Researcher: How does a nanobody grip helices where oily side chains lie among charged ones, covering the former while leaving the latter with water or polar partners? That is the problem at this site on 30S ribosomal protein S6 from Nitrososphaerota.

The target is: MNIIFEVSTTNYDKDIEFVTNALEDLQKLCETENGFKFGKPVSRFGWTFFKLWITPNLHLKIDAEFSDMIKKAKGRKQNEKFTNFMSDFFASKECSVKLKITEED

The starting nanobody is: QGQLVESGGGLVQPGGSLRLSCADAGDTSRILYMAWYRQAPGKERELVARILHSGSTYYADFVKGRFTISRDNAKSTLYLQMNSLKPEDTAMYYCARSDLTGRGLIYWGQGTRVTVSA

Computed backbone of the complex, before any changes:
């Protein structure tokens, strides 16, 4: 089952590049490929929103490699902890997008 | 975020061994990975080995089982055990750290020199 994020940004052209590079780096660290894809952006009121799909394989590899960091991340449920870890990871790559888990698709 | 300080470099004959150390006083809970890189004169810096937070390791192809990366969390020290050294291993060796607080930066040490020559 894919993890699906809704990503929110006010600077899509810049942030899509940073998110892509960060995810490619994460894939390299986890020795995997084809672990993510993006949906079409939709803009309103100065914000741009797009979907980010994370495959089960990439999700599993991230959890295996960074389990302690995820367990210590903020949140009460595992999906909140994973989301906050991913937010921290993007921020560590100078990418401060907002992430929200969604159940669409 | 503390400074990374490498030690253990030196002059060694072909076939010899060295153990490099990298002291790091930082908080290990936020470290994504630590790594060793090297740079020979006139060449670009290249990855030698990487160890992830989990302890998972990656080695560049040229290592071919001769080097072992490890980390002692109790001593906050990264190691590179280098065996069967060859003249082409001659380079400056750098410790590197990437963590969740780095804001896009990789932290580098100043390097330790390894010279492999008869």
């Amino acid at each position: 089952m894919n993890i699906i994020f809704e990503v929110s940004t006010t600077n899509y052209d810049k942030d899509i590049e940073f998110v892509t590079n960060a995810l490619e780096d994460l894939q390299k660290l986890c020795e995997t490929e084809n672990g993510f894809k993006f949906g079409k952006p939709v803009s309103r009121f100065g914000w741009t929103f797009f979907k980010l799909w994370i495959t089960p394989n990439l999700h599993l590899k991230i959890d295996a490699e960074f389990s302690d960091m995820i367990k210590k991340a903020k949140g009460r449920k595992q999906n909140e902890k994973f989301t906050n870890f991913m937010s921290d990871f993007f921020a560590s790559k100078e990418c401060s997008v907002k992430l929200k888990i969604t159940e669409e698709d | 975020q503390g400074q990374l300080v490498e030690s253990g470099g030196g002059l060694v004959q072909p076939g010899g061994s060295l153990r490099l150390s990298c002291a790091d006083a930082g908080d290990t809970s936020r470290i994504l990975y630590m790594a060793w890189y090297r740079q020979a004169p006139g060449k670009e810096r290249e990855l030698v080995a990487r160890i992830l937070h989990s302890g998972s390791t990656y080695y560049a192809d040229f290592v071919k089982g001769r080097f072992t990366i490890s980390r002692d969390n109790a001593k906050s020290t990264l190691y590179l055990q280098m065996n069967s050294l060859k003249p082409e291993d001659t380079a400056m060796y750098y410790c590197a750290r990437s963590d969740l607080t780095g804001r896009g930066l990789i932290y580098w040490g100043q390097g330790t020199r390894v010279t492999v020559s008869a």

Numbering runs sequentially along each chain, without an antibody scheme.

Modeller: Every structure and binding outcome here is computed, and none is measured. At the start, binder L32 in CDR1, H53 in CDR2 and L100 in CDR3 share a hydrophobic patch formed by target F66, M69 and F89. Binder Y33, R50 and L52 rest against target L29. Binder R30 forms a salt bridge with target D88, binder S54 and S56 hydrogen-bond to target E65, and binder G104 pairs backbones with target S92.

Researcher: Explain what I to S at position 31, L to Y at 32 and T to V at 101 do to the nanobody's binding.

Modeller: They greatly impair predicted binding. Originally, binder I31 only grazes target M69, L32 sits on the hydrophobic patch, and T101 has no lasting partner. The variant cannot be placed reliably, and this design alone cannot separate the three effects.

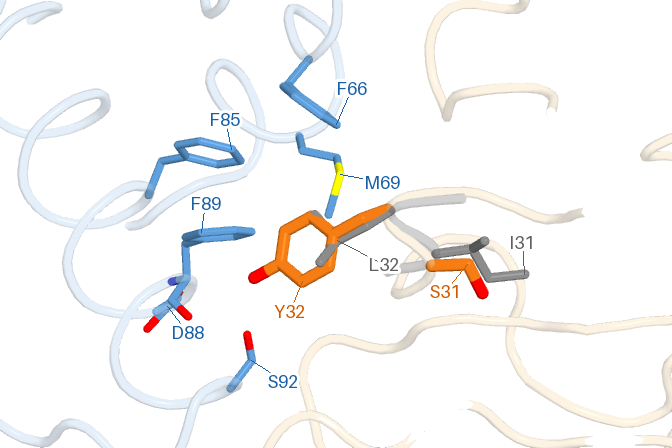
Binder L to Y at 32 and I to S at 31, with old side chains gray, new ones orange, and target residues including F66, M69 and F89 blue. The close-ups each come from a single predicted structure, whose polar contacts are dashed; the text follows the consensus of the predictions, so the two can differ.

Researcher: Would R to S at position 103 make the binder better?

Modeller: Probably not; predicted binding looks unchanged. Either residue at this CDR3 position merely brushes target S92 and E94, so the arginine seems to contribute little.

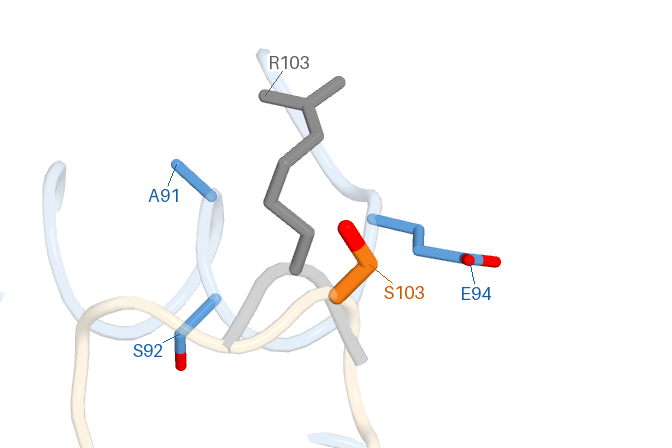
Binder R to S at 103, with target A91, S92 and E94.

Researcher: Are S to H at position 29, S to F at 98 and L to K at 100 bad news for binding?

Modeller: Yes, the prediction is far worse. The binder's serines are peripheral, S29 near target M69 and K72, and S98 near target K93, whereas its L100 lies against target M69, D88 and F89. No dependable complex emerges afterwards. Burying lysine's charge is a plausible cause, though it is not isolated here.

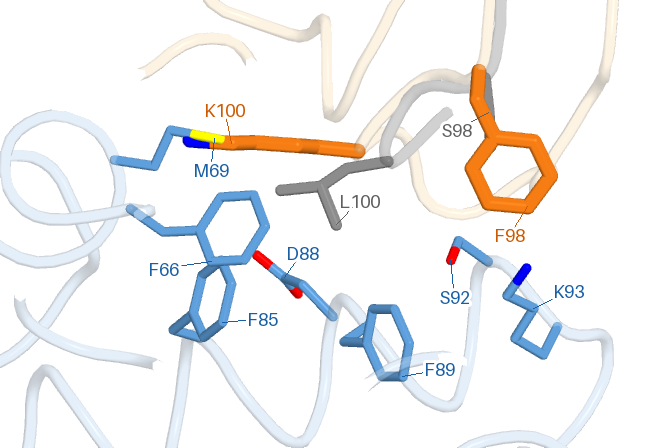
Binder L to K at 100 and S to F at 98, overlaid on the earlier pose, with target M69, F89 and K93.

Researcher: Might T to V at position 101, by itself, make binding poorer?

Modeller: Yes, poorer binding is expected. Valine replaces a hydroxyl with a methyl in CDR3, but neither residue touches the target consistently, so the contacts do not explain the loss.

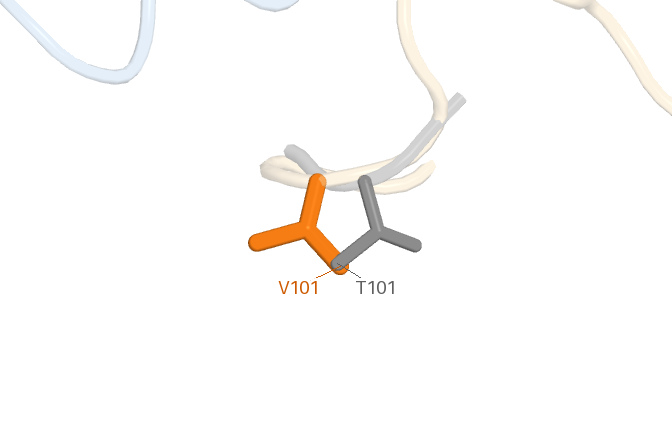
Binder T to V at 101, with no target residue close enough to draw.

Researcher: Say whether the binder attaches better after L to Y at position 32 alone.

Modeller: No, it is predicted to attach far less well. Leucine fits against target F66, M69 and F89, while the tyrosine variant finds no convincing position. The larger ring probably lacks room. This substitution could by itself account for the first design's loss.

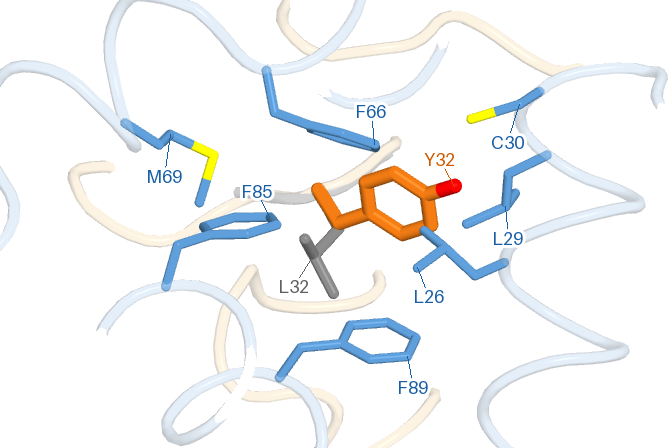
Binder L to Y at 32, overlaid on the earlier pose, with target F66, M69 and F89.

Researcher: Explain what L to W at position 32, L to Q at 100 and G to W at 104 do.

Modeller: They severely impair modelled binding, leaving no trustworthy placement. Both binder leucines on the hydrophobic patch are replaced, as is the glycine bonded to target S92. Extra bulk, added polarity or lost backbone freedom could each contribute.

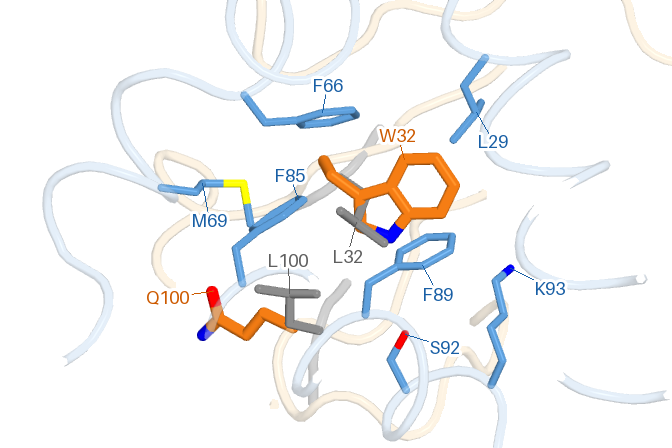
Binder L to W at 32 and L to Q at 100, overlaid on the earlier pose, with target F66, M69 and F89.

Researcher: Would R to G at position 30, H to N at 53 and S to A at 98 improve the binder?

Modeller: Probably not; it looks far worse in the prediction. Glycine cannot keep the salt bridge to target D88, asparagine lacks the ring that meets target F66 and M69, and the original serine only skims target K93. The new arrangement is uncertain, and no single substitution can be blamed.

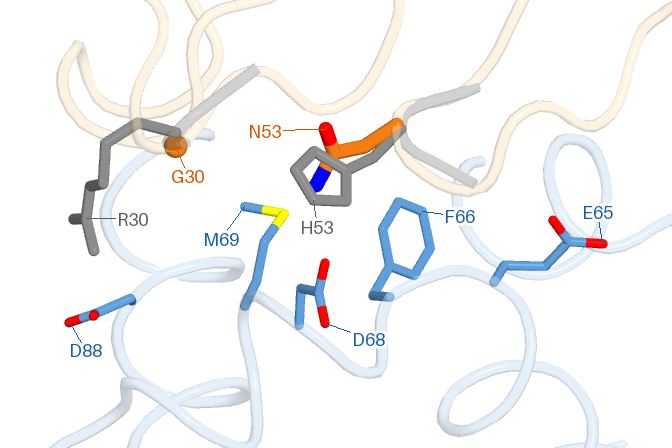
Binder H to N at 53 and R to G at 30, overlaid on the earlier pose, with target F66, M69 and D88.

Researcher: Is R to Y at position 50 bad news?

Modeller: Yes, very bad news for predicted binding. This CDR2 arginine leans on target L29, and with tyrosine the complex is poorly defined. A rigid ring may not fit where a flexible chain does.

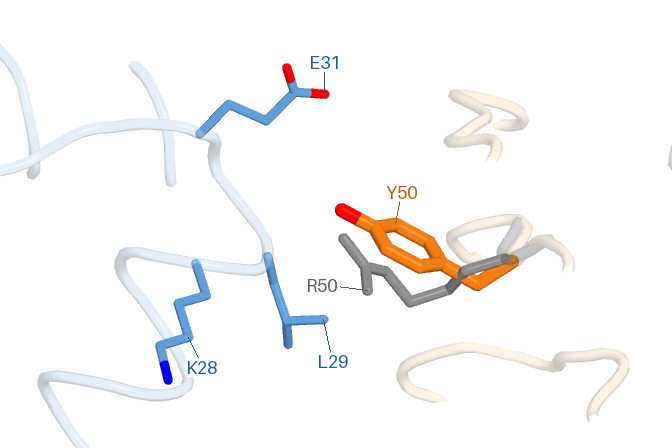
Binder R to Y at 50, overlaid on the earlier pose, with target K28, L29 and E31.

Researcher: Might the variant with only L to K at position 100 bind more poorly?

Modeller: Yes, much poorer binding is expected. Leucine's fit against target M69, D88 and F89 gives way to an unsettled complex. Although target D88 offers an opposite charge, the surroundings are probably too oily for lysine.

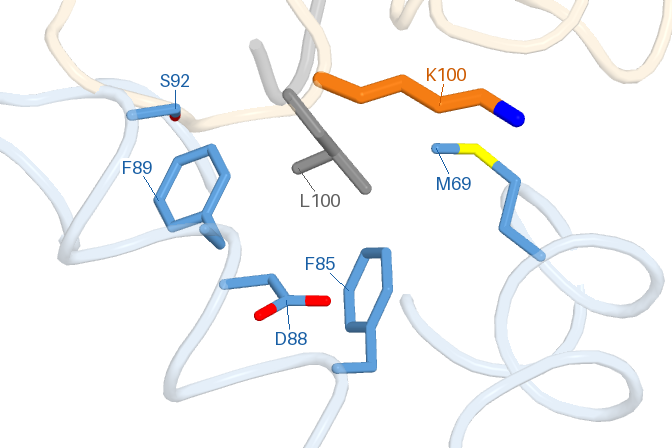
Binder L to K at 100, overlaid on the earlier pose, with target M69, D88 and F89.

Researcher: Does the binder attach better after Y to L at position 33, S to Y at 54 and R to N at 103?

Modeller: No, computed attachment is far worse, with no credible placement. Beforehand, binder Y33 covers target L29, binder S54 hydrogen-bonds to target E65, and binder R103 is marginal. Losing the ring at 33 or crowding position 54 might explain it, but neither is isolated.

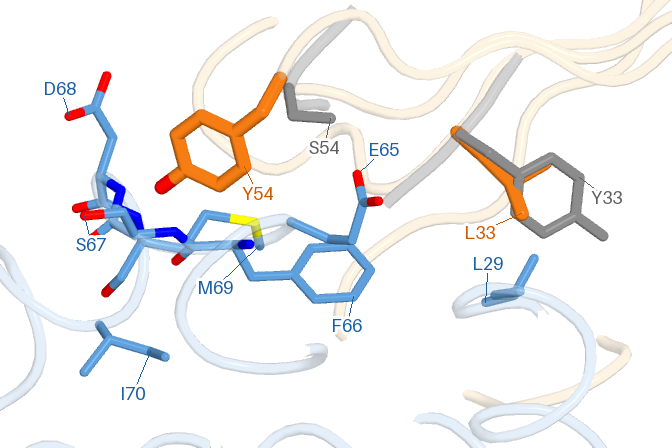
Binder S to Y at 54 and Y to L at 33, overlaid on the earlier pose, with target L29 and E65.

Researcher: Explain what H to P at position 53 does.

Modeller: It enhances predicted binding, and this variant replaces the start as the working design. Proline keeps histidine's contact with target F66, although neither it nor binder L32 now packs against target M69. The contacts alone do not explain the gain; proline may hold CDR2 in a suitable shape.

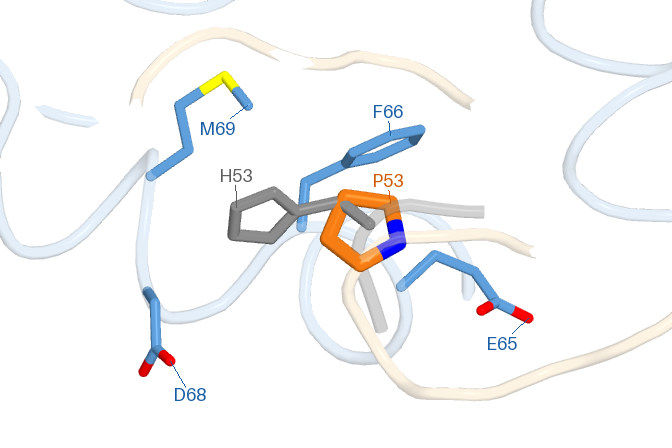
Binder H to P at 53, with target E65, F66 and M69.

Researcher: Would T to V at position 101, G to P at 102 and L to A at 105 make that binder better?

Modeller: Probably, yes. The prediction improves, and all three join the working design. Binder 101 goes from no steady contact to brushing target A91 and S92. Binder 102, already grazing S92, now also grazes A91, while 105 still lacks a steady partner. Nearby, binder L100 gains target F85, and binder R103 shifts a backbone hydrogen bond from target S92 to A91. CDR3 seems to settle differently. Credit belongs to the combination, particularly as the valine alone is unfavorable in the starting design.

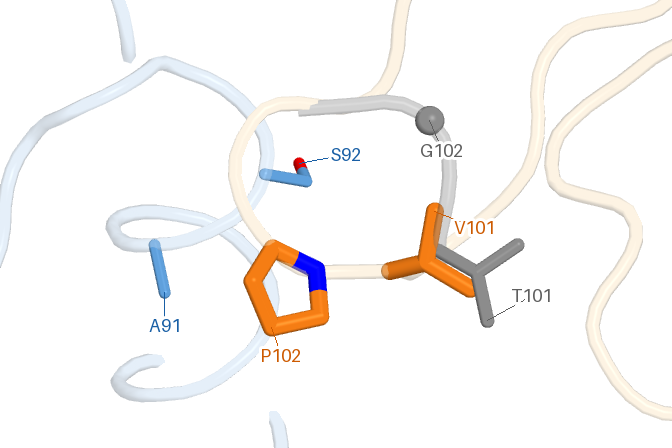
Binder G to P at 102 and T to V at 101, with target A91 and S92 and the old binder overlaid on the new pose.

Researcher: Are L to W at position 32, V to H at 101 and G to N at 104 bad news?

Modeller: Yes, predicted binding falls sharply. In the working design, binder L32 meets target F66 and F89, while binder V101 grazes target A91 and S92 and binder G104 bonds to the latter's backbone. The variant has no reliable placement. Tryptophan may crowd the patch, but its effect is not isolated.

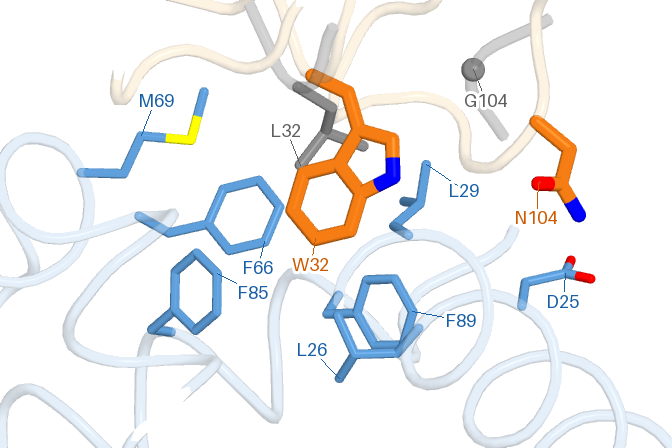
Binder L to W at 32 and G to N at 104, with target L29, F66 and F89.

Researcher: Might P to E at position 53 weaken binding?

Modeller: Yes, weaker binding is expected. Glutamate keeps target F66 and regains M69, binder R30 also reaches M69, and binder R50 hydrogen-bonds to the backbone of target K28. However, the new negative charge lies near target D68. Repulsion, or the loss of proline's rigidity, may outweigh the added contacts.

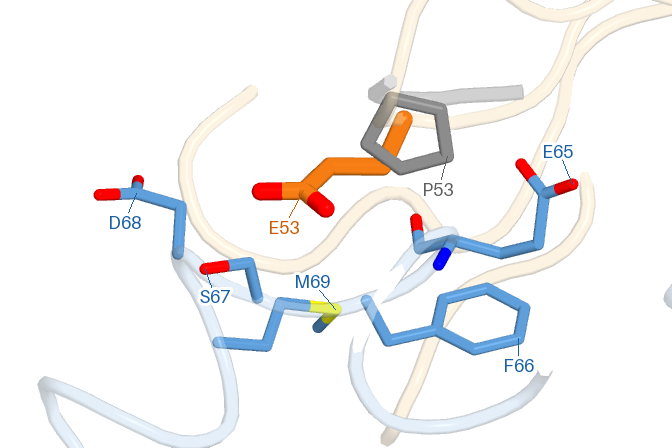
Binder P to E at 53, with target F66, D68 and M69.

Researcher: Say whether the working design attaches better after R to S at position 103.

Modeller: No, it is predicted to attach about as before. Serine gives up arginine's contact with target E94 but keeps the backbone hydrogen bond to target A91, suggesting that the side chain matters little.

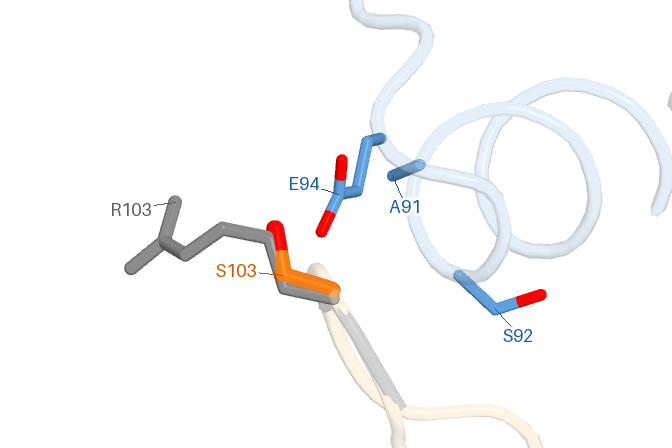
Binder R to S at 103, with target A91, S92 and E94.

Researcher: Explain what V to L at position 101 does.

Modeller: It impairs predicted binding. Where valine just brushes the surface, leucine presses on target D88, A91 and S92, and binder R103 loses its backbone bond to A91. The longer side chain may push the loop out of register.

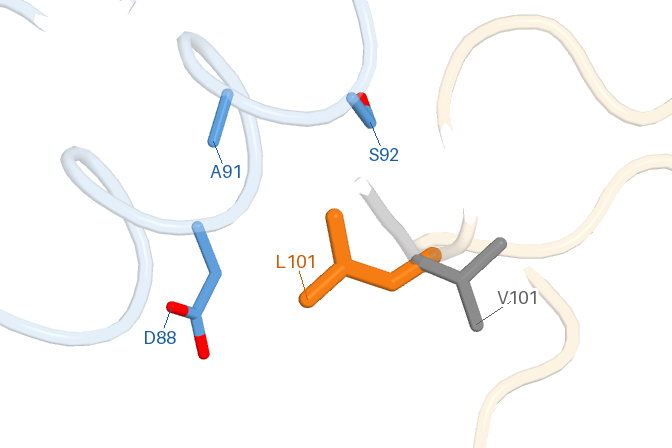
Binder V to L at 101, with target D88, A91 and S92.

Researcher: Which design is best overall?

Modeller: The working design, carrying H to P at 53, T to V at 101, G to P at 102 and L to A at 105. It is predicted to bind far better than the start, with moderate confidence in its interface.

Its sequence is: QGQLVESGGGLVQPGGSLRLSCADAGDTSRILYMAWYRQAPGKERELVARILPSGSTYYADFVKGRFTISRDNAKSTLYLQMNSLKPEDTAMYYCARSDLVPRGAIYWGQGTRVTVSA

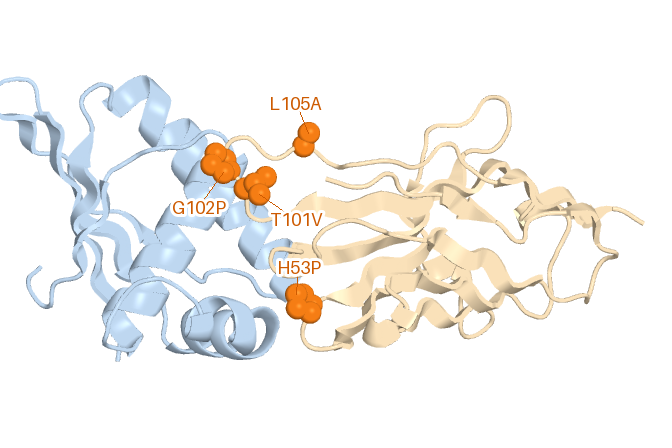
The final complex, with the target pale blue, the binder pale orange and side chains that differ from the start as orange spheres.

Researcher: What does this target want from a binder?

Modeller: The predictions favor leucines at binder 32 and 100, together covering target F66, M69, F85 and F89. Around them, the best design keeps binder Y33, R50 and L52 on target L29, small hydroxyl side chains at binder 54 and 56 for target E65, and a positive residue at binder 30 for target D88, though most of these are not tested singly. They also favor proline at binder 53 and the V101, P102 and A105 combination, with the backbone at binder 103 and 104 bonding to target A91 and S92. Either arginine or serine serves at 103. On the binder, the predictions argue against large aromatics at 32, tyrosine at 50, glutamate at 53, lysine at 100 and leucine at 101.